Substitutions in a minibinder against 4a-hydroxytetrahydrobiopterin dehydratase

The target was 4a-hydroxytetrahydrobiopterin dehydratase from Bacteriovoracales.

Target sequence: MSLSQKNCIPCKGGVPPLRKEDKYKLLTELNPEWKLIDDDKKIFLEIKFKDFKSPMELANQIAMLADEQWHHPDLEISYGRLAIKMWTHKIDDLVESDFIFASKVDKLINEFSIRS

Starting binder sequence: GFEAVMEFLVEDGEELRRRLRDSEVFEGYEVVIEPLGEEEDGRFRVTLRELEEEIDEEDTEELRRLKFLHARNSIEWQAQQVRLEDEERRRRQ

Modelled complex:
């Protein structure tokens, strides 16, 4: 079962952060442009565009995914750019659900690029 | 240290060089890009190599391997993006 086929599990506290090796194992299952940032406590992806409308459209699709999975990234939008930062706020670190969410974002990006 | 040699066929070699130079994923690694034959042939060799001075002494060998694999996957992804852009350019012509 690929990461994108799983669902994010709500963090009810008591879930430990992933070990560093497990973070990198999961990272290798994502679009390779995802990277660990902030002391390996967050994952980050930056996407470039040629206009402002396209990043807004993709961001709205990500918002719908976030509400569906009840797992929400930080998004930064500017002309030609969408930056996505994902982590579990309660523990200020990463769990498997953060990577599951990122893998679903990868599918959205692929579908978005095909239609554009 | 870990080392990988890859070969790619891309029309826009300048874009490949730019992408690999600009990506933060390769910080801590050496990335060398060489044309194989004439530039218009579009064949490039890319070598990815760990920089010993950048290796975190606390990392296990397995963690180093996983980090290296991620960097190698990123190079392959970048080359694929250049090829997709090449194809898009041809389609619009």
């Amino acid at each position: 079962m690929s990461l994108s086929q799983k669902n994010c599990i709500p963090c009810k506290g008591g879930v430990p952060p992933l070990r560093k090796e497990d973070k990198y194992k999961l990272l290798t299952e994502l679009n390779p442009e995802w990277k660990l940032i902030d002391d390996d406590k967050k994952i980050f992806l930056e996407i470039k565009f040629k206009d402002f409308k396209s990043p807004m459209e993709l961001a709205n699709q990500i918002a719908m995914l976030a509400d569906e999975q009840w797992h929400h990234p930080d998004l930064e939008i500017s002309y030609g750019r969408l930056a996505i930062k994902m982590w579990t706020h309660k523990i200020d670190d990463l769990v498997e659900s953060d990577f599951i969410f990122a893998s679903k974002v990868d599918k959205l990006i692929n579908e978005f690029s095909i239609r554009s | 240290g870990f080392e990988a040699v890859m070969e790619f066929l891309v029309e826009d070699g300048e874009e490949l060089r730019r992408r690999l130079r600009d990506s933060e994923v390769f910080e801590g690694y050496e990335v060398v890009i060489e044309p194989l034959g004439e530039e218009e042939d579009g064949r490039f060799r890319v070598t990815l190599r760990e920089l010993e001075e950048e290796i975190d002494e606390e990392d296990t060998e397995e963690l180093r391997r996983l980090k290296f694999l991620h960097a190698r996957n990123s190079i392959e992804w970048q080359a694929q993006q250049v090829r997709l852009e090449d194809e898009e350019r041809r389609r619009r012509q």

All structures and changes in binding described here were computed, not measured.

The first substitution in the binder was D86E, and its predicted effect on binding was neutral. Position 86 lay on helix 2, where neither aspartate nor the longer glutamate kept a steady contact with the target. Elsewhere, binder E62 came to rest against target E21, with no evident benefit. The starting design remained the current lead.

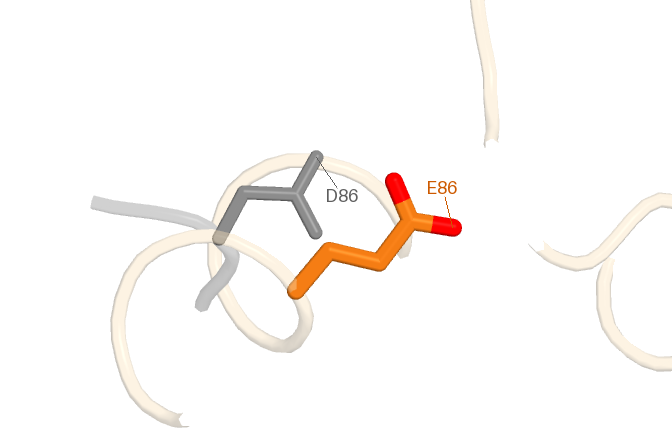
D86E, with no target residue near enough to draw; in the close-ups the old side chain is gray, the new one orange and target residues blue. Dashes in these pictures mark polar contacts in a single prediction; the description keeps to bonds found in a majority of the models.

For the K67R variant, predicted affinity declined sharply. The original lysine, on helix 2, lay against target Y24 and close to the like charge of target K20. Arginine kept the positive charge, but the variant could not be placed on the target with confidence. Its broader guanidinium group may have fitted poorly beside Y24, and lysine stayed.

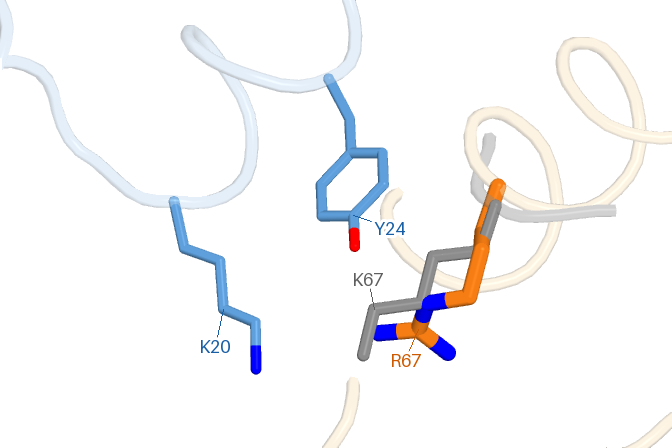
K67R in the binder, with target K20 and Y24.

With D59P, modelled binding suffered badly. Binder D59, in a loop, had formed a salt bridge with target K20, and the proline variant had no reliable bound arrangement. Proline both removes the charge and restricts the backbone, so either change could have been responsible. The aspartate was retained.

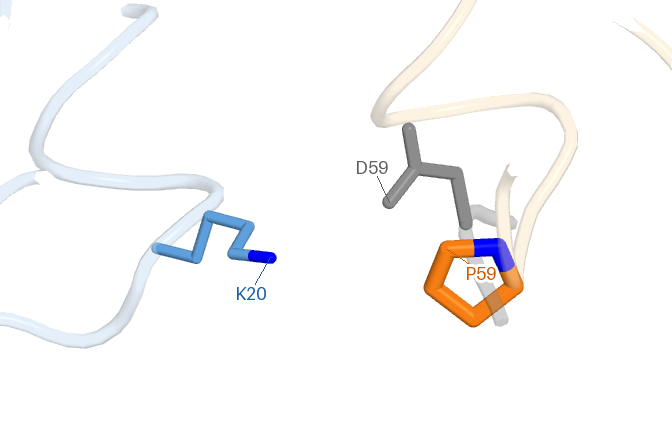
D59P, laid onto the earlier design's pose, with target K20.

The W77Y variant looked like a better binder than the current lead in the prediction. Tryptophan at this helix 2 position had rested on target P32 and E33. Tyrosine preserved those contacts and also packed against and hydrogen-bonded to target N31, while binder L66 picked up a contact with target E21. A smaller ring with a hydroxyl plausibly suited this target loop, which offers polar groups beside a nonpolar proline. W77Y was carried forward.

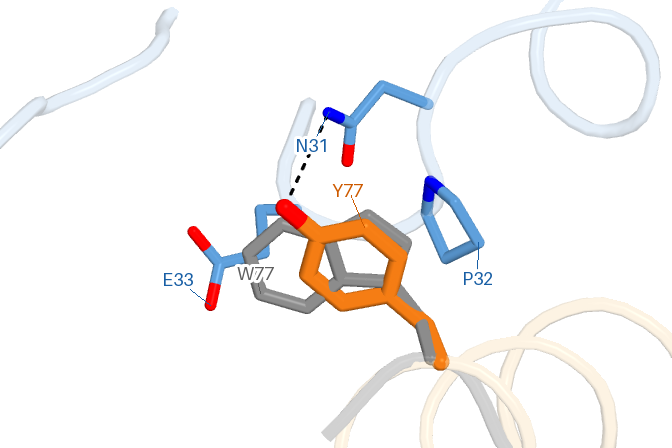
W77Y in the binder, with target N31, P32 and E33.

Next came E62H, whose computed effect on binding was unfavorable. Glutamate and histidine at this helix 2 position both lay against target E21, so the contacts did not explain the loss. Removing an acid from beside another acid might seem helpful, but that expectation was not borne out here, and E62 was kept.

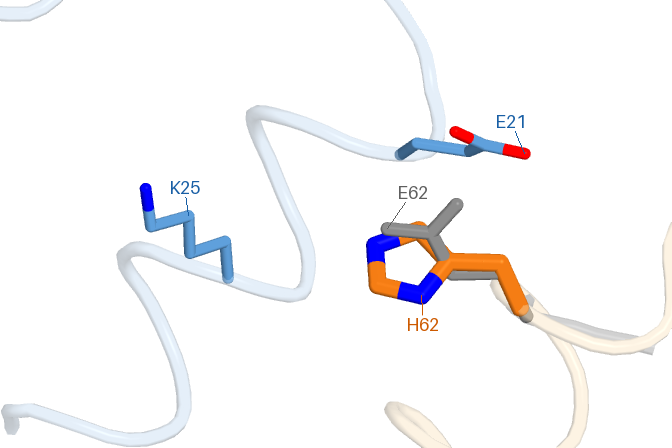
E62H in the binder, with target E21 and K25.

For the L63M variant, predicted affinity fell steeply. Binder L63, on helix 2, had nestled against K20, E21 and Y24 of the target helix; with methionine, no trustworthy model of the complex emerged. Both residues are hydrophobic, which suggests that the compact, branched shape of leucine mattered and that a longer, more flexible chain could not stand in for it. The substitution was dropped.

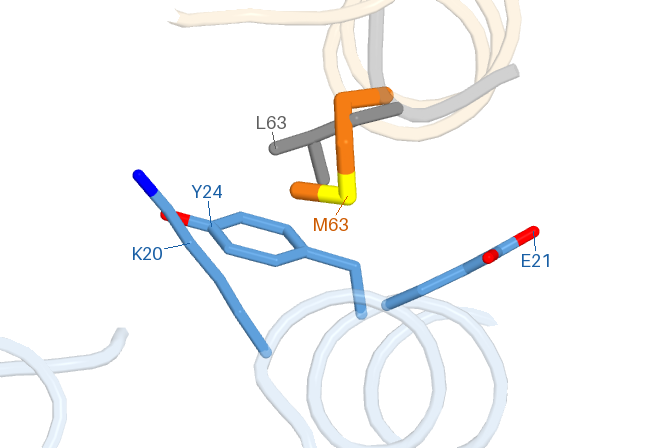
L63M in the binder, with target K20, E21 and Y24.

As for S74A, binding was essentially unaffected in the model. Serine and alanine at this helix 2 position each only grazed target P32, so the hydroxyl appeared to contribute little in this setting. The current lead kept its serine.

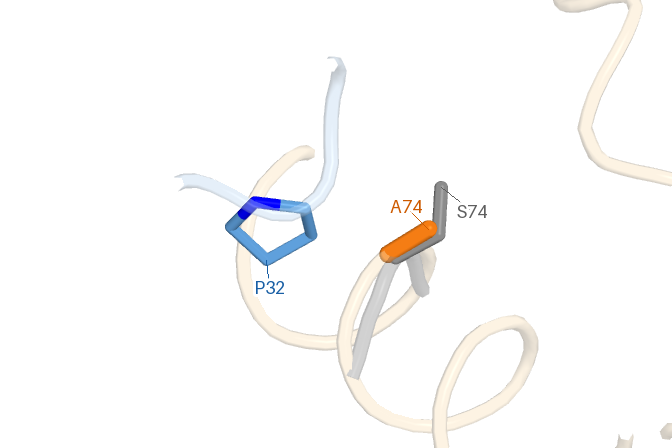
S74A in the binder, with target P32.

The K67W variant was predicted to be a much worse binder than the current lead. Tryptophan removed the positive charge near target K20 and might in principle have stacked on target Y24, yet the binder no longer docked convincingly. The bulky indole may have been a poor fit where the slender lysine had lain, and it was not adopted.

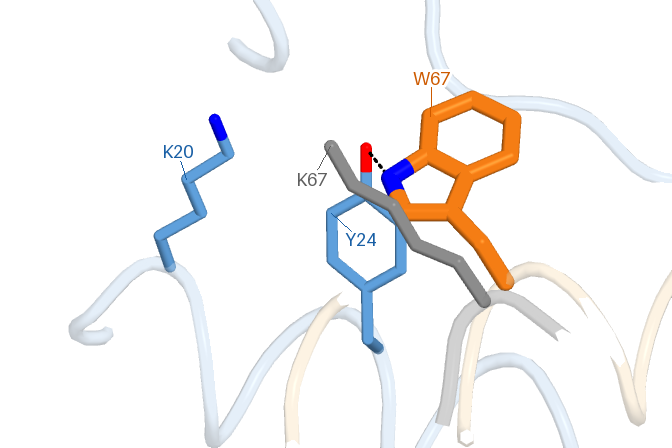
K67W in the binder, with target K20 and Y24.

The substitution L66W had a favorable predicted effect on binding. Leucine on helix 2 had touched target E21, Y24 and K25, whereas tryptophan lay on Y24 and K25. Its broad ring probably covered the tyrosine and the aliphatic stem of the lysine more fully.

The surrounding interface shifted as well. Binder E62 gained a salt bridge to target R19 while approaching the like charge of target D22. Binder E24 lost its salt bridge to target K35, binder H70 its hydrogen bond to the backbone of target W34, and binder N73 its packing against target P32. The gain was thus the net result of several changes, and L66W joined W77Y in the current lead.

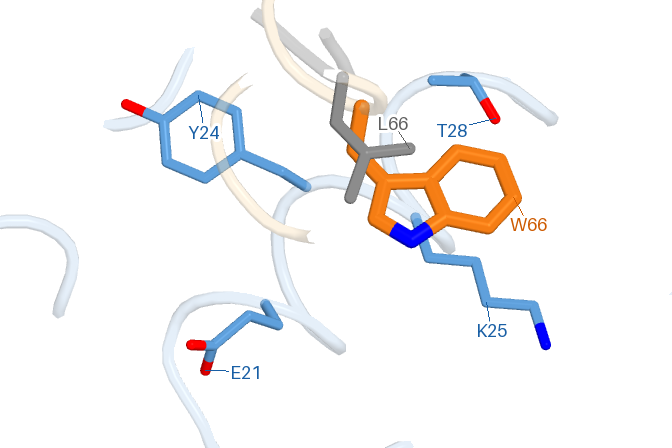
L66W in the binder, with target E21, Y24, K25 and T28.

For the H70R variant, computed affinity dropped a long way. Histidine on helix 2 had sat against target L27 and P32. Arginine lay on target Y24 and L27 and hydrogen-bonded to the backbone of P32 and W34, while binder Q78 gained a hydrogen bond to target E33. Binder E62, however, lost its salt bridge to target R19, its packing on E21 and its proximity to D22. The longer side chain may have won its hydrogen bonds by unsettling the fit along the target helix. Histidine stayed.

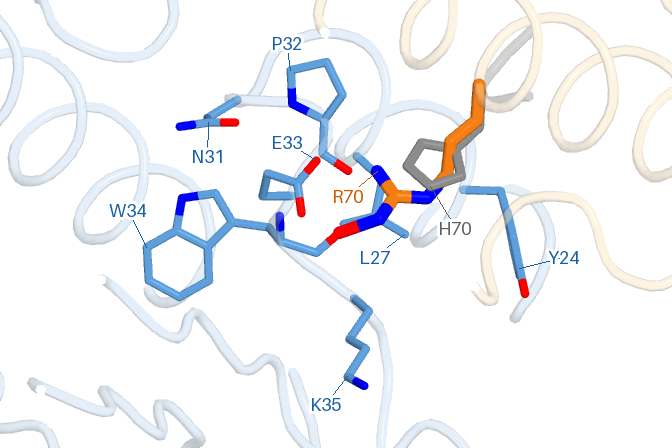
H70R in the binder, with target Y24, L27, N31, P32, E33, W34 and K35.

In the case of W66E, predicted binding suffered severely. Glutamate might have paired with target K25, but the variant's position on the target was too uncertain to read. Together with the earlier gain from leucine to tryptophan, this suggested that the patch formed by target Y24 and K25 rewarded nonpolar coverage over a complementary charge. W66 was retained.

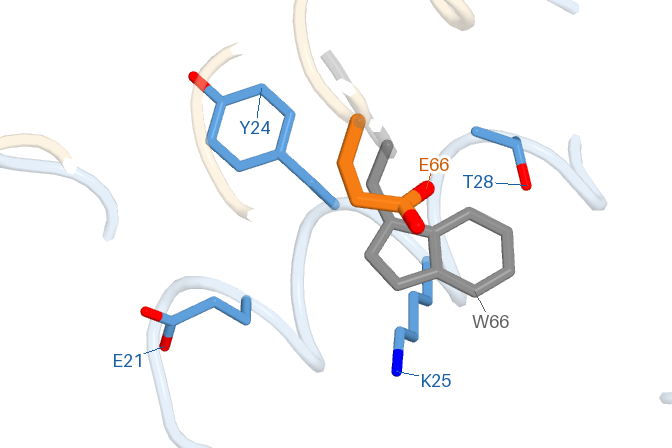
W66E in the binder, with target E21, Y24, K25 and T28.

The K67V variant looked, in the model, like a far weaker binder than the current lead. No dependable bound structure was obtained. Valine is short, branched at the beta carbon and a relatively poor helix former, so it may have failed to reproduce the lysine's contact with target Y24. It was set aside.

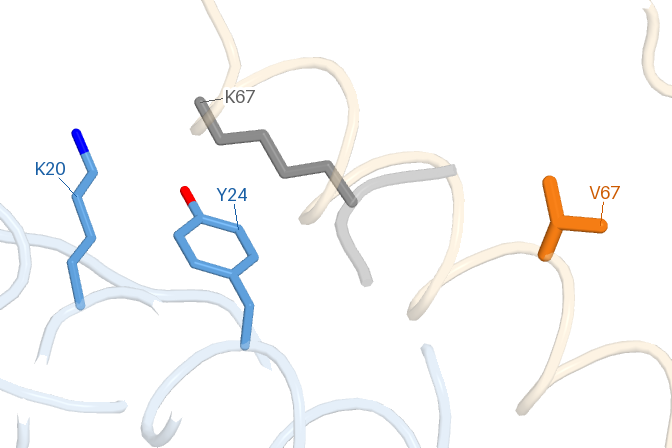
K67V, laid onto the earlier design's pose, with target K20 and Y24.

At the same position, K67L was strongly unfavorable for predicted binding. Again the binder could not be positioned reliably. Leucine suits a helix well, so helix propensity alone was unlikely to explain the losses here. The reach of lysine along target Y24, or its terminal amine, seemed to matter more than any repulsion from target K20. The current lead was unchanged.

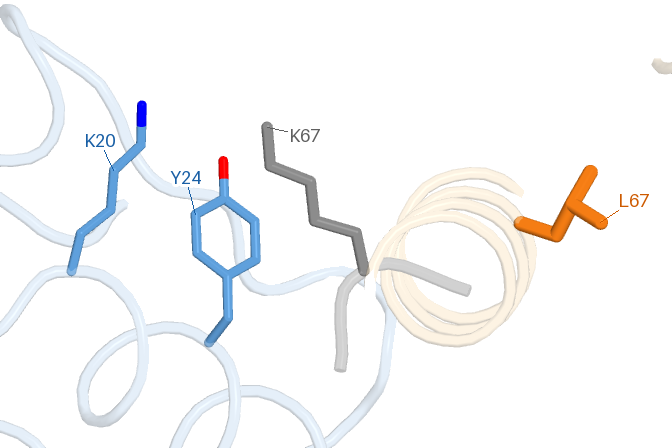
K67L, laid onto the earlier design's pose, with target K20 and Y24.

For the Y77A variant, modelled affinity declined greatly. In the current lead, tyrosine covered target P32 and E33, whereas alanine reached only P32. Binder W66 gained contact with target T28, binder N73 packed against target P32, and binder S74 hydrogen-bonded to that proline's backbone. Meanwhile N73 lost a hydrogen bond to the backbone of target T28, and binder E62 left both its salt-bridge partner R19 and the nearby D22 on the target. The new contacts apparently could not make up for the missing ring, so Y77 stayed.

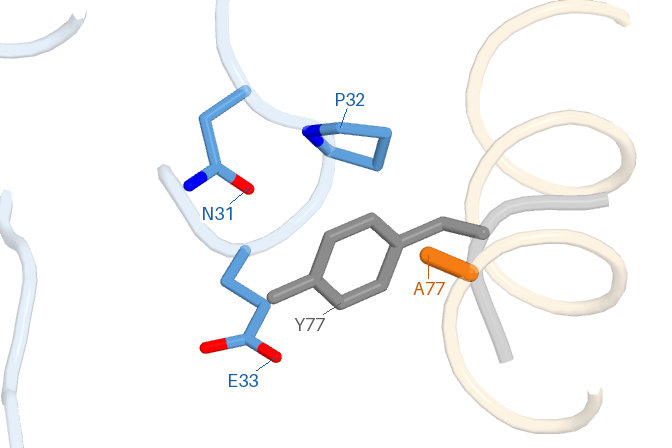
Y77A in the binder, with target N31, P32 and E33.

When K67R was tried again, now alongside W66 and Y77, predicted binding suffered heavily. This time the complex was interpretable, and arginine, like lysine, lay against target Y24 near K20. Binder H70, however, lost its contact with target P32, and binder N73 its hydrogen bond to the backbone of target T28. Accommodating the larger end group may have disturbed the following turns of helix 2. Lysine was kept.

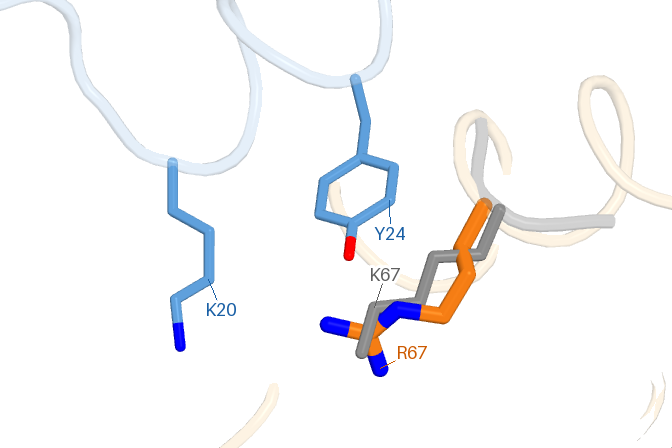
K67R in the binder, shown with target K20 and Y24.

The E76S variant was predicted to bind better than the current lead. Neither glutamate nor serine at this helix 2 position touched the target consistently, so the contacts offered no explanation for the gain. E76S was carried forward.

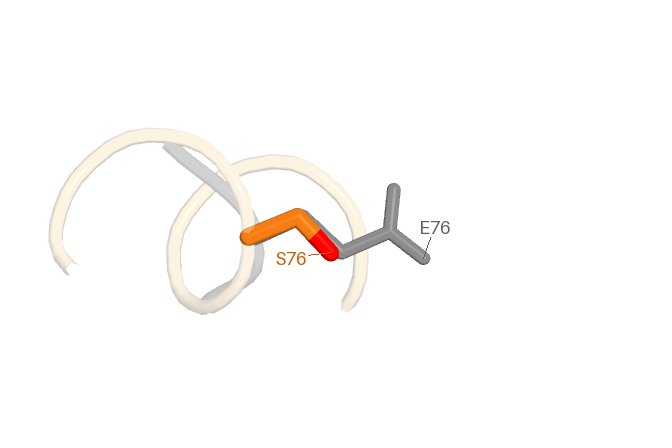
E76S in the binder, with no target residue near enough to draw.

The best design overall combined L66W, E76S and W77Y. It was predicted to bind far better than the starting design, and its interface was modelled with confidence.

Final binder sequence: GFEAVMEFLVEDGEELRRRLRDSEVFEGYEVVIEPLGEEEDGRFRVTLRELEEEIDEEDTEELRRWKFLHARNSISYQAQQVRLEDEERRRRQ

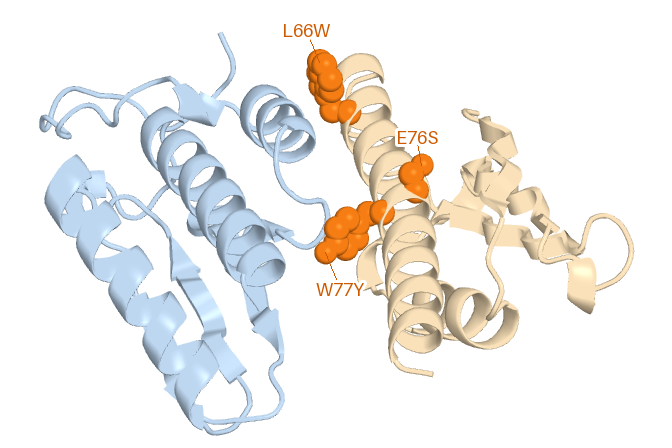
The whole final complex, with the target pale blue, the binder pale orange and the side chains that differ from the start as orange spheres.

Against this target, the predictions favored a binder helix lying across both the target helix from K20 to T28 and the loop at P32 and E33. On the helical side, they preferred leucine at binder position 63 against target K20, E21 and Y24, a large aromatic at 66 over target Y24 and K25, and lysine at 67 beside target Y24. Toward the loop, they preferred histidine at 70 against target L27 and P32, and tyrosine at 77, which in the final model covered target P32 and E33 and hydrogen-bonded to E33. Binder T60, hydrogen-bonded to target E21, and binder L69, resting on target T28, also took part but were never varied.

The predictions further favored keeping binder D59 and E62 and placing serine at 76, although the final contacts did not account for these preferences. The changes to avoid were proline at 59, histidine at 62, an acid at 66, loss of the ring at 77, arginine at 70 and every replacement tried at 67. Even the conservative L63M and K67R carried large predicted penalties, suggesting that around target Y24 a side chain needed a particular shape as well as suitable chemistry.